User: The target is a TusA family sulfurtransferase from Myxococcota, possibly a single domain: MAAHELDCKGLNCPMPIVRLSQAMRRLTAGEVIVIEADDPAFRADLEAWVRRFGHVIETFDAVTDRIVRATVKKS

The starting antibody Fv is: VH: EVQLVESGGGLVQPGGSLRLSCAASGFTVSSNDMTWVRQAPGKGLEWIGYIYGYRGDIYYASWAKSRSTISRDTSKNTVYLQMGSLRAEDMAVYYCARGVSSGAMRFDAWGQGTTVTVSS VL: AIRMTQSPSSFSASTGDRVTITCQASESFEFLLSWYQQKPGKAPKLLIYYADELESGVPSRFSGSGSGTDFTLTISSLQPEDFATYYCAQIVVSGGIQWVFGGGTKVEIK

Co-folded model of the target and the binder:
Amino acid sequence: MAAHELDCKGLNCPMPIVRLSQAMRRLTAGEVIVIEADDPAFRADLEAWVRRFGHVIETFDAVTDRIVRATVKKS
Amino acid sequence: EVQLVESGGGLVQPGGSLRLSCAASGFTVSSNDMTWVRQAPGKGLEWIGYIYGYRGDIYYASWAKSRSTISRDTSKNTVYLQMGSLRAEDMAVYYCARGVSSGAMRFDAWGQGTTVTVSS
Amino acid sequence: AIRMTQSPSSFSASTGDRVTITCQASESFEFLLSWYQQKPGKAPKLLIYYADELESGVPSRFSGSGSGTDFTLTISSLQPEDFATYYCAQIVVSGGIQWVFGGGTKVEIK
């Protein structure tokens, strides 16, 4: 099965996390989702969100100076 | 040192308009979210609108959208609120606030407010 | 209409009391909630963001909790400077982005 993906480039905080939260409701534990965003607040929002809900950031990569890609695992 | 100073309050007539300024120092308005919030005498806080610093997108409270304009002048490091068709319920202290980059409703610096009085 | 219900609207308490204030939204993202303190004639002051994260410089007697639509601010041992009005605030995204405050809770000296 292809990995779940979200393209949140161009979305302002908090919308990338809103979209991620909605998508996570459709996942089961152990599934991963890949999200791209370019809002400078995204990393801090993501870190707070995963800490609160017990998910795991598996990878966090800079794609460009502005675009980041994160792989997040549902716990 | 972060500071926000609202100005432009005073006495206005019903049906008139207001134009408030929020002069910022110690940070750049174009790098931070900026919001306007008001508080009528003896009442709670009411959000008016928000300008997102990164892209400058503007969001308004549903009640404010038809008669309010939020804007910024980055060269003066200032945010503005214009509101028309004023009514008695618009009598309030108007605050501006700065939002830091993380978290919804994380407004960590506020001005002292400017008072708008609507004559009867 | 999008509403936040904050309870109680007011109450009296003594120094040293444990104080609990609740906030309920009709719809929300469960972590996108902040708490503010306001004293008469002053601007609001941020206490808590992301529902449970303490803003820098805020005493540790303040804490936030909650999930779903139900959120709580707790003051573990009320101090004289804590008599104030408290507001929750959150983002609601259904039908567009709206920032909504609760109606406030006034904590008065007993």

Where do they meet?

Expert: The heavy chain faces target loops around N12, C13 and D38 to P40. The light chain covers P14 and the helical stretches from M15 to V18 and D45 to F53. Believable as they may be, all structures and binding effects here are computed, not measured.

H: and L: mark the antibody's chains, each numbered sequentially, and unprefixed residues are the target's. Each step is compared with the reference, the best design so far.

User: L:L32, in CDR-L1, rests against P14. What does L to I at position 32 do?

Expert: The replacement is predicted to be neutral, so the reference stands. Isoleucine also reaches P14, suggesting that either aliphatic shape serves.

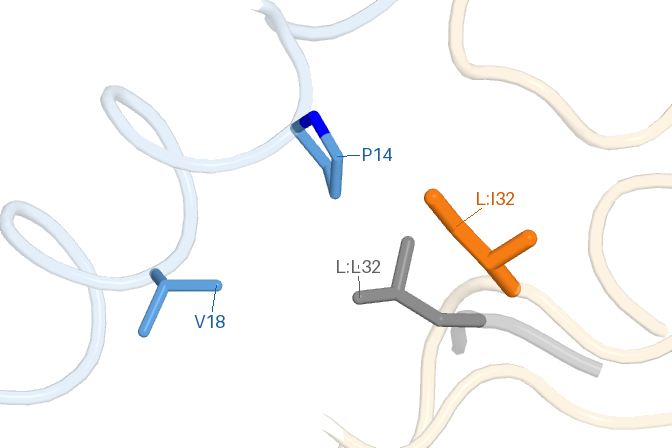
L to I at L:32 near P14 and V18, with the old side chain gray, the new one orange and target residues blue. Throughout, dashed lines are the polar contacts of just the one model drawn; the text counts only contacts that most of the models share.

User: L:Y50, in CDR-L2, hydrogen-bonds to D45 and lies against it and A48. What about Y to K at position 50?

Expert: That is expected to hurt and is dropped. Lysine forms a salt bridge with D45 and still touches A48, but the charge pair probably cannot replace a broad ring against the helix.

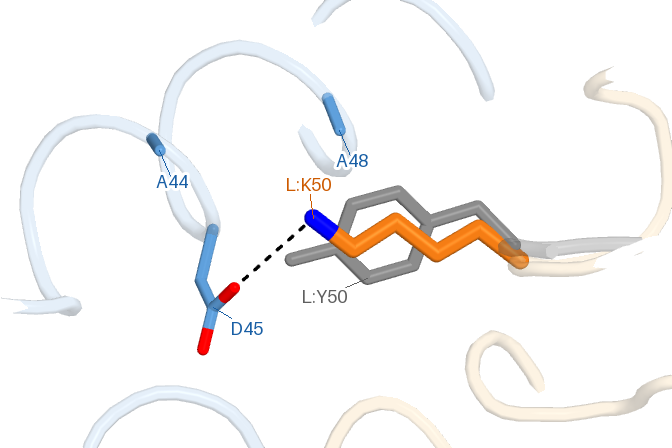
Y to K at L:50, with A44, D45 and A48.

User: H:R55, in CDR-H2, touches G10, hydrogen-bonds to N12 and the L11 backbone, and pairs with D38, close to the like-charged R66. And R to M at position 55?

Expert: It is predicted to be harmless, though not adopted. Methionine only grazes N12, and H:Y54 loses its bond to the D38 backbone. Relief from R66 repulsion may offset the lost bonds.

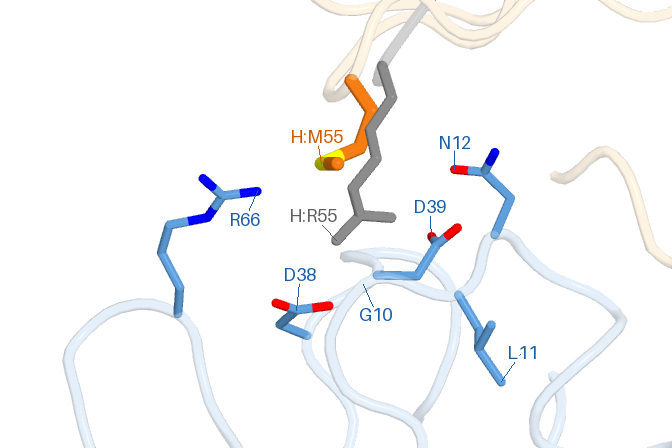
R to M at H:55, with G10, L11, N12, D38, D39 and R66.

User: H:Y54 touches P40 and hydrogen-bonds to R66 and the D38 backbone. How does Y to W at position 54 fare?

Expert: It is expected to enhance affinity and becomes the reference. Tryptophan gives up those bonds but spreads over D38, D39 and P40. In this setting, wider coverage of the loop seems to outweigh them.

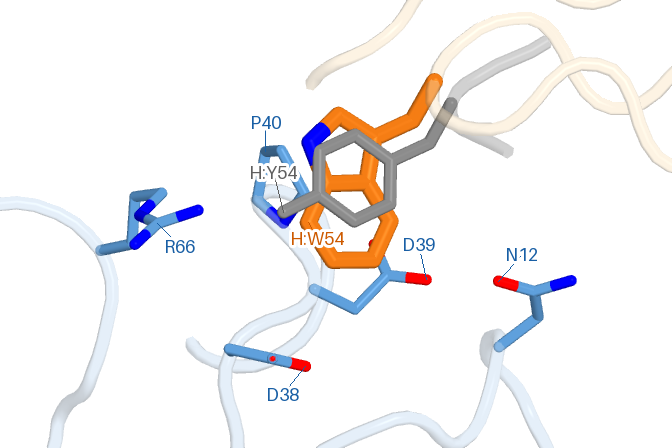
Y to W at H:54, with N12, D38, D39, P40 and R66.

User: L:S94, in CDR-L3, has no lasting target contact. What follows from S to G at position 94?

Expert: This is predicted to be deleterious and is discarded. Glycine makes no lasting contact either, so contacts don't explain it. The loop may become too flexible.

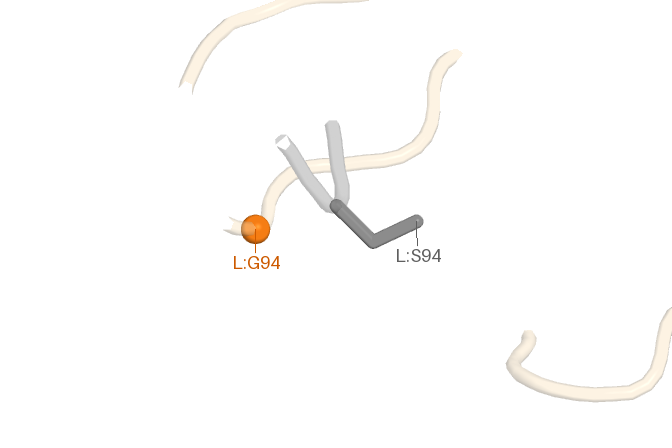
S to G at L:94, with no target residue near enough to draw.

User: L:I97, in the same loop, sits against M15. What about I to Q at position 97?

Expert: The replacement is predicted to be beneficial and joins the reference. Glutamine keeps the M15 contact. Meanwhile H:W54 gains hydrogen bonds to N12 and D39, as H:R55 and H:Y52 respectively lose theirs. The benefit may be indirect, but its cause is unclear.

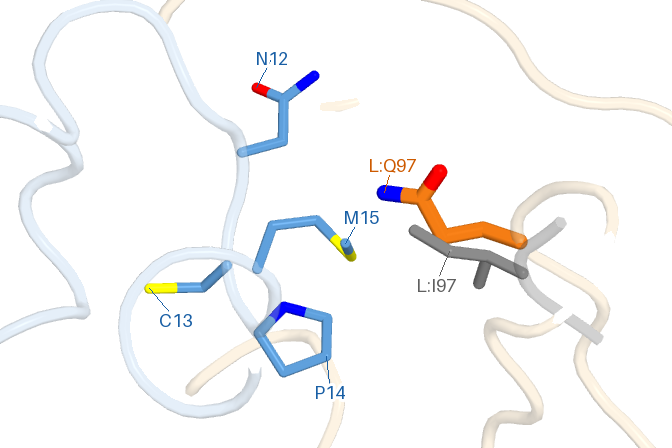
I to Q at L:97, with N12, C13, P14 and M15.

User: L:F29, in CDR-L1, touches V18. Does F to V at position 29 matter?

Expert: It is expected to leave affinity about the same, and phenylalanine stays. Valine makes no steady contact, so the ring probably contributes little.

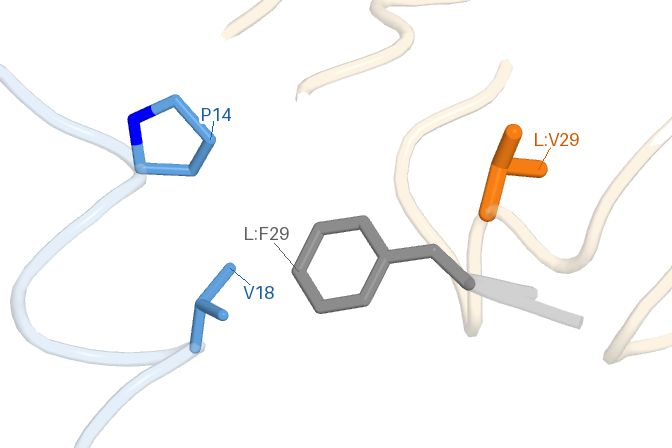
F to V at L:29, with P14 and V18.

User: L:E53, in CDR-L2, lies against R51 and forms a salt bridge with it. What does E to Y at position 53 bring?

Expert: This design is expected to be a stronger binder and takes over as the reference. Tyrosine lies against A48 and R51, and L:Y50 now reaches A44. Covering the helix likely pays more than an exposed salt bridge, especially as L:D52 already pairs with R51.

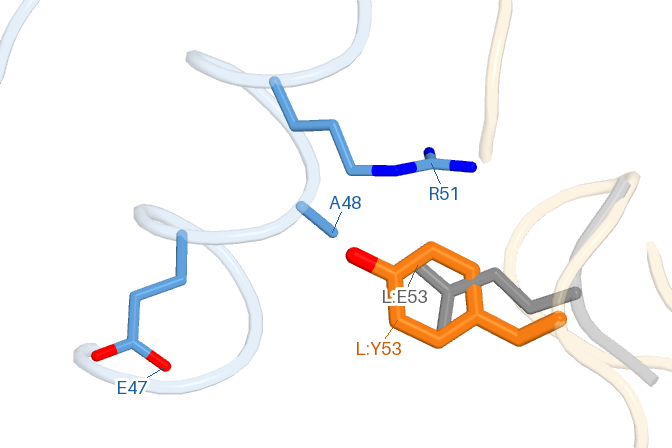
E to Y at L:53, with E47, A48 and R51.

User: H:W54 now touches G10, N12, D38 to P40 and R66, hydrogen-bonding to N12 and D39. What if it reverts, W to Y at position 54?

Expert: The reversal is predicted to be neutral, and tryptophan remains. Tyrosine touches only D38, P40 and R66, but H:R55 regains its bonds to L11, N12 and D38, perhaps compensating. Tryptophan's earlier advantage apparently depends on context.

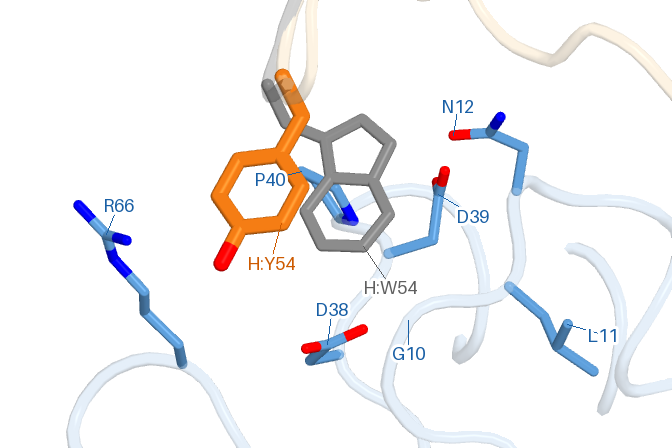
W to Y at H:54, with G10 to N12, D38 to P40 and R66.

User: H:Y52, in CDR-H2, leans on N12 and hydrogen-bonds to the C13 backbone. And Y to G at position 52?

Expert: It is expected to reduce affinity sharply and is rejected. Glycine holds neither contact, H:W54 loses its N12 bond, and L:V93 leaves P14. New bonds from H:R55 and H:Y59 don't make up for this, suggesting that the tyrosine anchors the target loop.

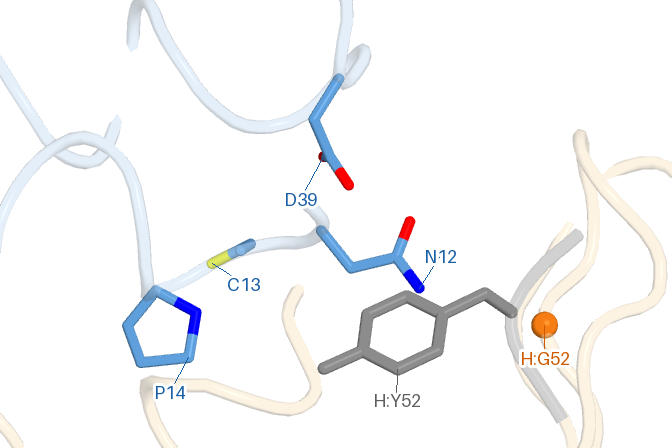
Y to G at H:52, with N12, C13, P14 and D39.

User: L:E30, in CDR-L1, touches F53. What about E to D at position 30?

Expert: That is predicted to be harmless but no gain, so the reference is unchanged. Aspartate keeps F53 and adds a salt bridge with R52, which may be too exposed to count for much.

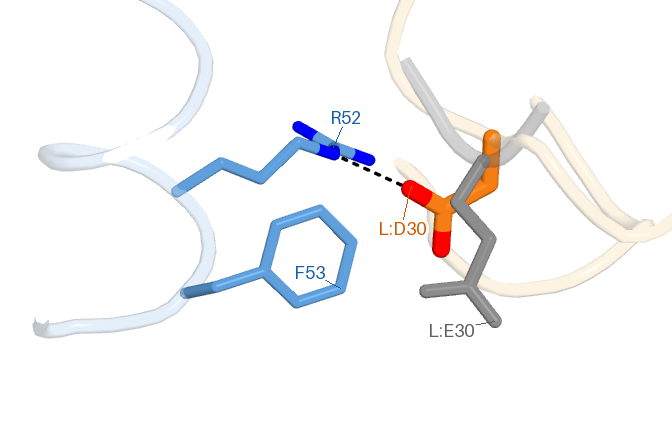
E to D at L:30, with R52 and F53.

User: H:S102, in CDR-H3, hydrogen-bonds to the C13 backbone. How does S to W at position 102 do?

Expert: The result is expected to be a weaker binder, so serine stays. Tryptophan reaches A44 but loses the backbone bond, and L:Q97 parts from M15. The spot probably suits a small polar group.

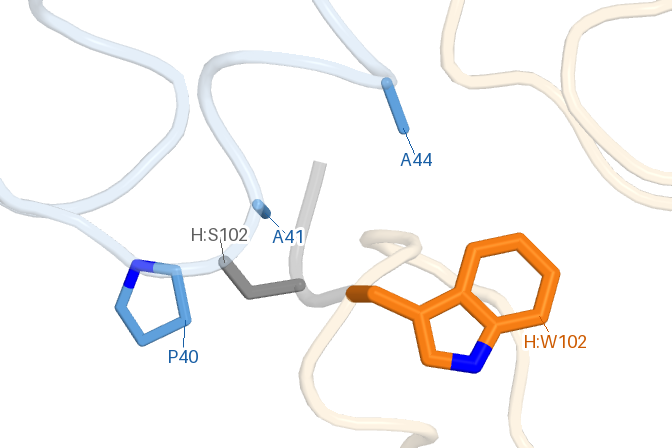
S to W at H:102, with P40, A41 and A44, the old binder overlaid on the new pose.

User: Back at H:Y52, with its N12 contact and C13 bond, what does Y to A at position 52 do?

Expert: It is predicted to be harmful, though less so than glycine, and is set aside. Alanine only brushes N12, and L:V93 again leaves P14. A methyl group may keep the antibody loop steadier than glycine does, but cannot reach C13.

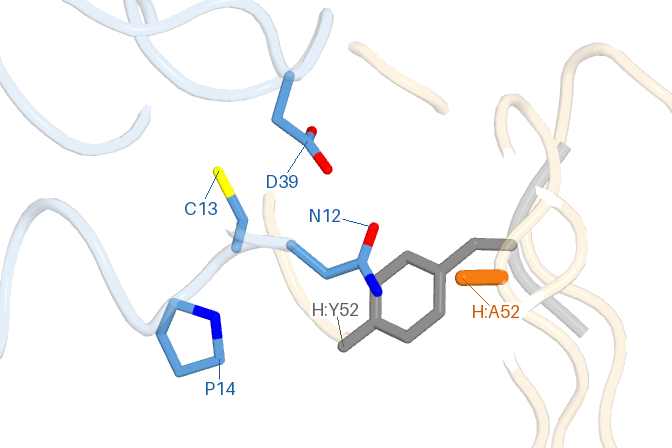
Y to A at H:52, with N12, C13, P14 and D39.

User: L:F31, in CDR-L1, nestles among I17, A48, W49 and R52. What about F to W at position 31?

Expert: The predicted effect is neutral, and the reference holds. Tryptophan keeps those contacts and adds D45 and F53. Phenylalanine seemingly fills this largely hydrophobic patch well enough.

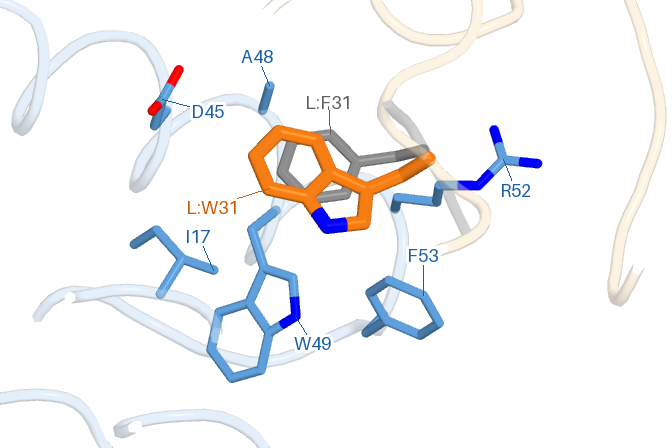
F to W at L:31, with I17, D45, A48, W49, R52 and F53.

User: H:Y59, in CDR-H2, now just skims N12. And Y to T at position 59?

Expert: It is expected neither to help nor to hurt, and isn't kept. Threonine has no stable contact, consistent with a peripheral position.

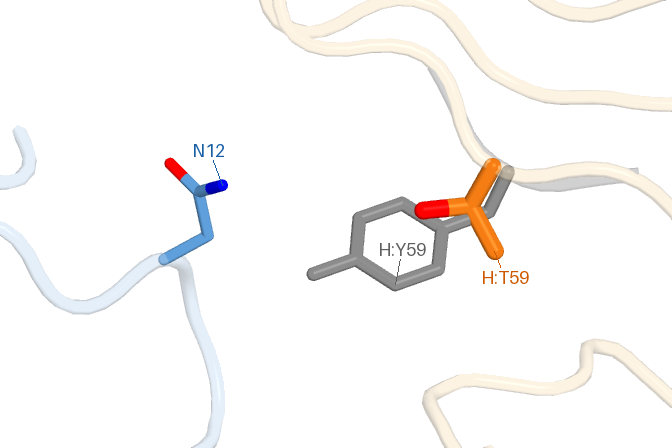
Y to T at H:59, with N12.

User: Returning to H:S102 and its bond to the C13 backbone, what does S to F at position 102 do?

Expert: This is expected to reduce affinity, so serine is retained. Phenylalanine touches P40 and A41 but lacks the bond. As with tryptophan, added bulk appears a poor trade for it.

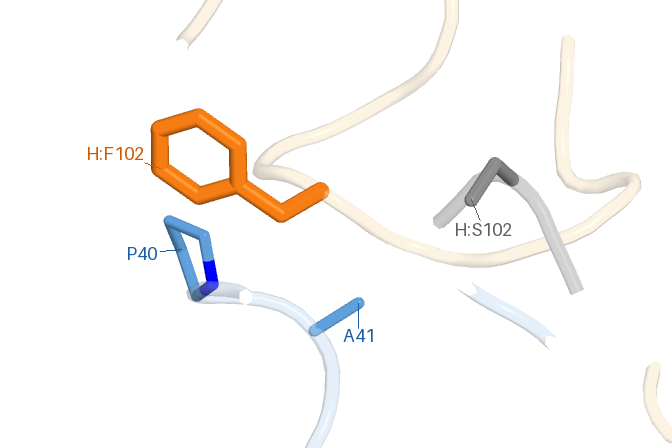
S to F at H:102, with P40 and A41, the old binder overlaid on the new pose.

User: H:A104, in CDR-H3, makes no steady target contact. What about A to E at position 104?

Expert: It is predicted to be deleterious and is left out. Glutamate finds no steady partner, and bonds shift around H:Y52 and H:R55. Repulsion from nearby D39 is possible, but the contacts don't settle it.

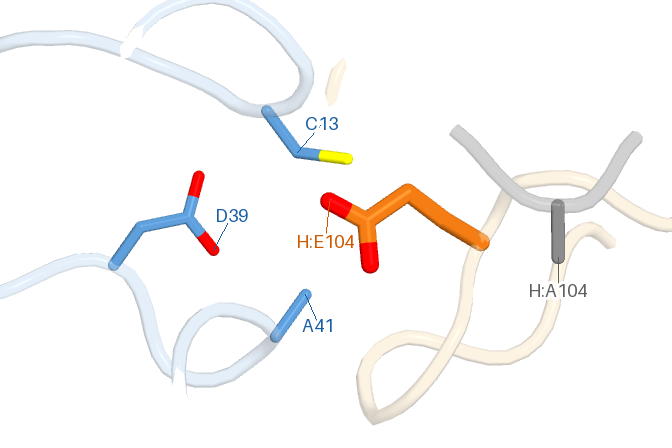
A to E at H:104, with C13, D39 and A41, the old binder overlaid on the new pose.

User: Which design comes out best?

Expert: The one carrying H:W54, L:Y53 and L:Q97. It is expected to be a much stronger binder than the start, and its interface is confidently modelled.

Its sequence is: VH: EVQLVESGGGLVQPGGSLRLSCAASGFTVSSNDMTWVRQAPGKGLEWIGYIYGWRGDIYYASWAKSRSTISRDTSKNTVYLQMGSLRAEDMAVYYCARGVSSGAMRFDAWGQGTTVTVSS VL: AIRMTQSPSSFSASTGDRVTITCQASESFEFLLSWYQQKPGKAPKLLIYYADYLESGVPSRFSGSGSGTDFTLTISSLQPEDFATYYCAQIVVSGGQQWVFGGGTKVEIK

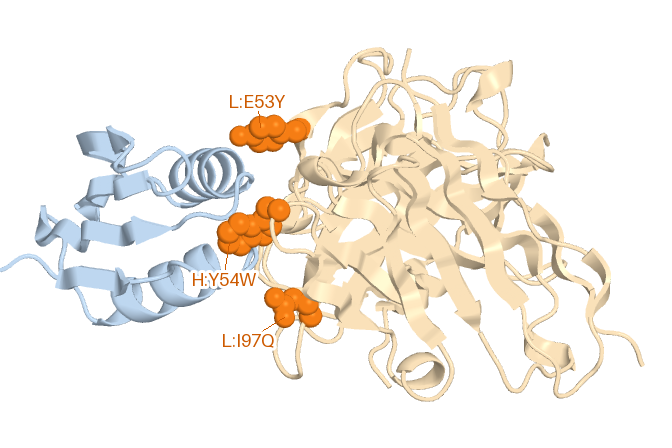
The final complex, with the target pale blue, the binder pale orange and side chains that differ from the start as orange spheres.

User: So what does this target want from a binder?

Expert: The predictions favor tyrosine at H:52 and a small hydrogen-bonding serine at H:102, both holding the C13 backbone, with tryptophan or tyrosine at H:54 over D38 to P40. Along the A44 to R52 helix, they prefer tyrosines at L:50 and L:53 to the charged residues tried, and accept either phenylalanine or tryptophan at L:31. Glutamine is favored over isoleucine at L:97, beside M15. L:D52 pairs with R51 and R52, and L:I91 and L:V93 cover P14, though these are untested.

H:55, H:59, L:29, L:30 and L:32 tolerate the replacements tried. The predictions argue against shrinking H:52, bulky rings at H:102, glutamate at H:104, lysine at L:50 and glycine at L:94.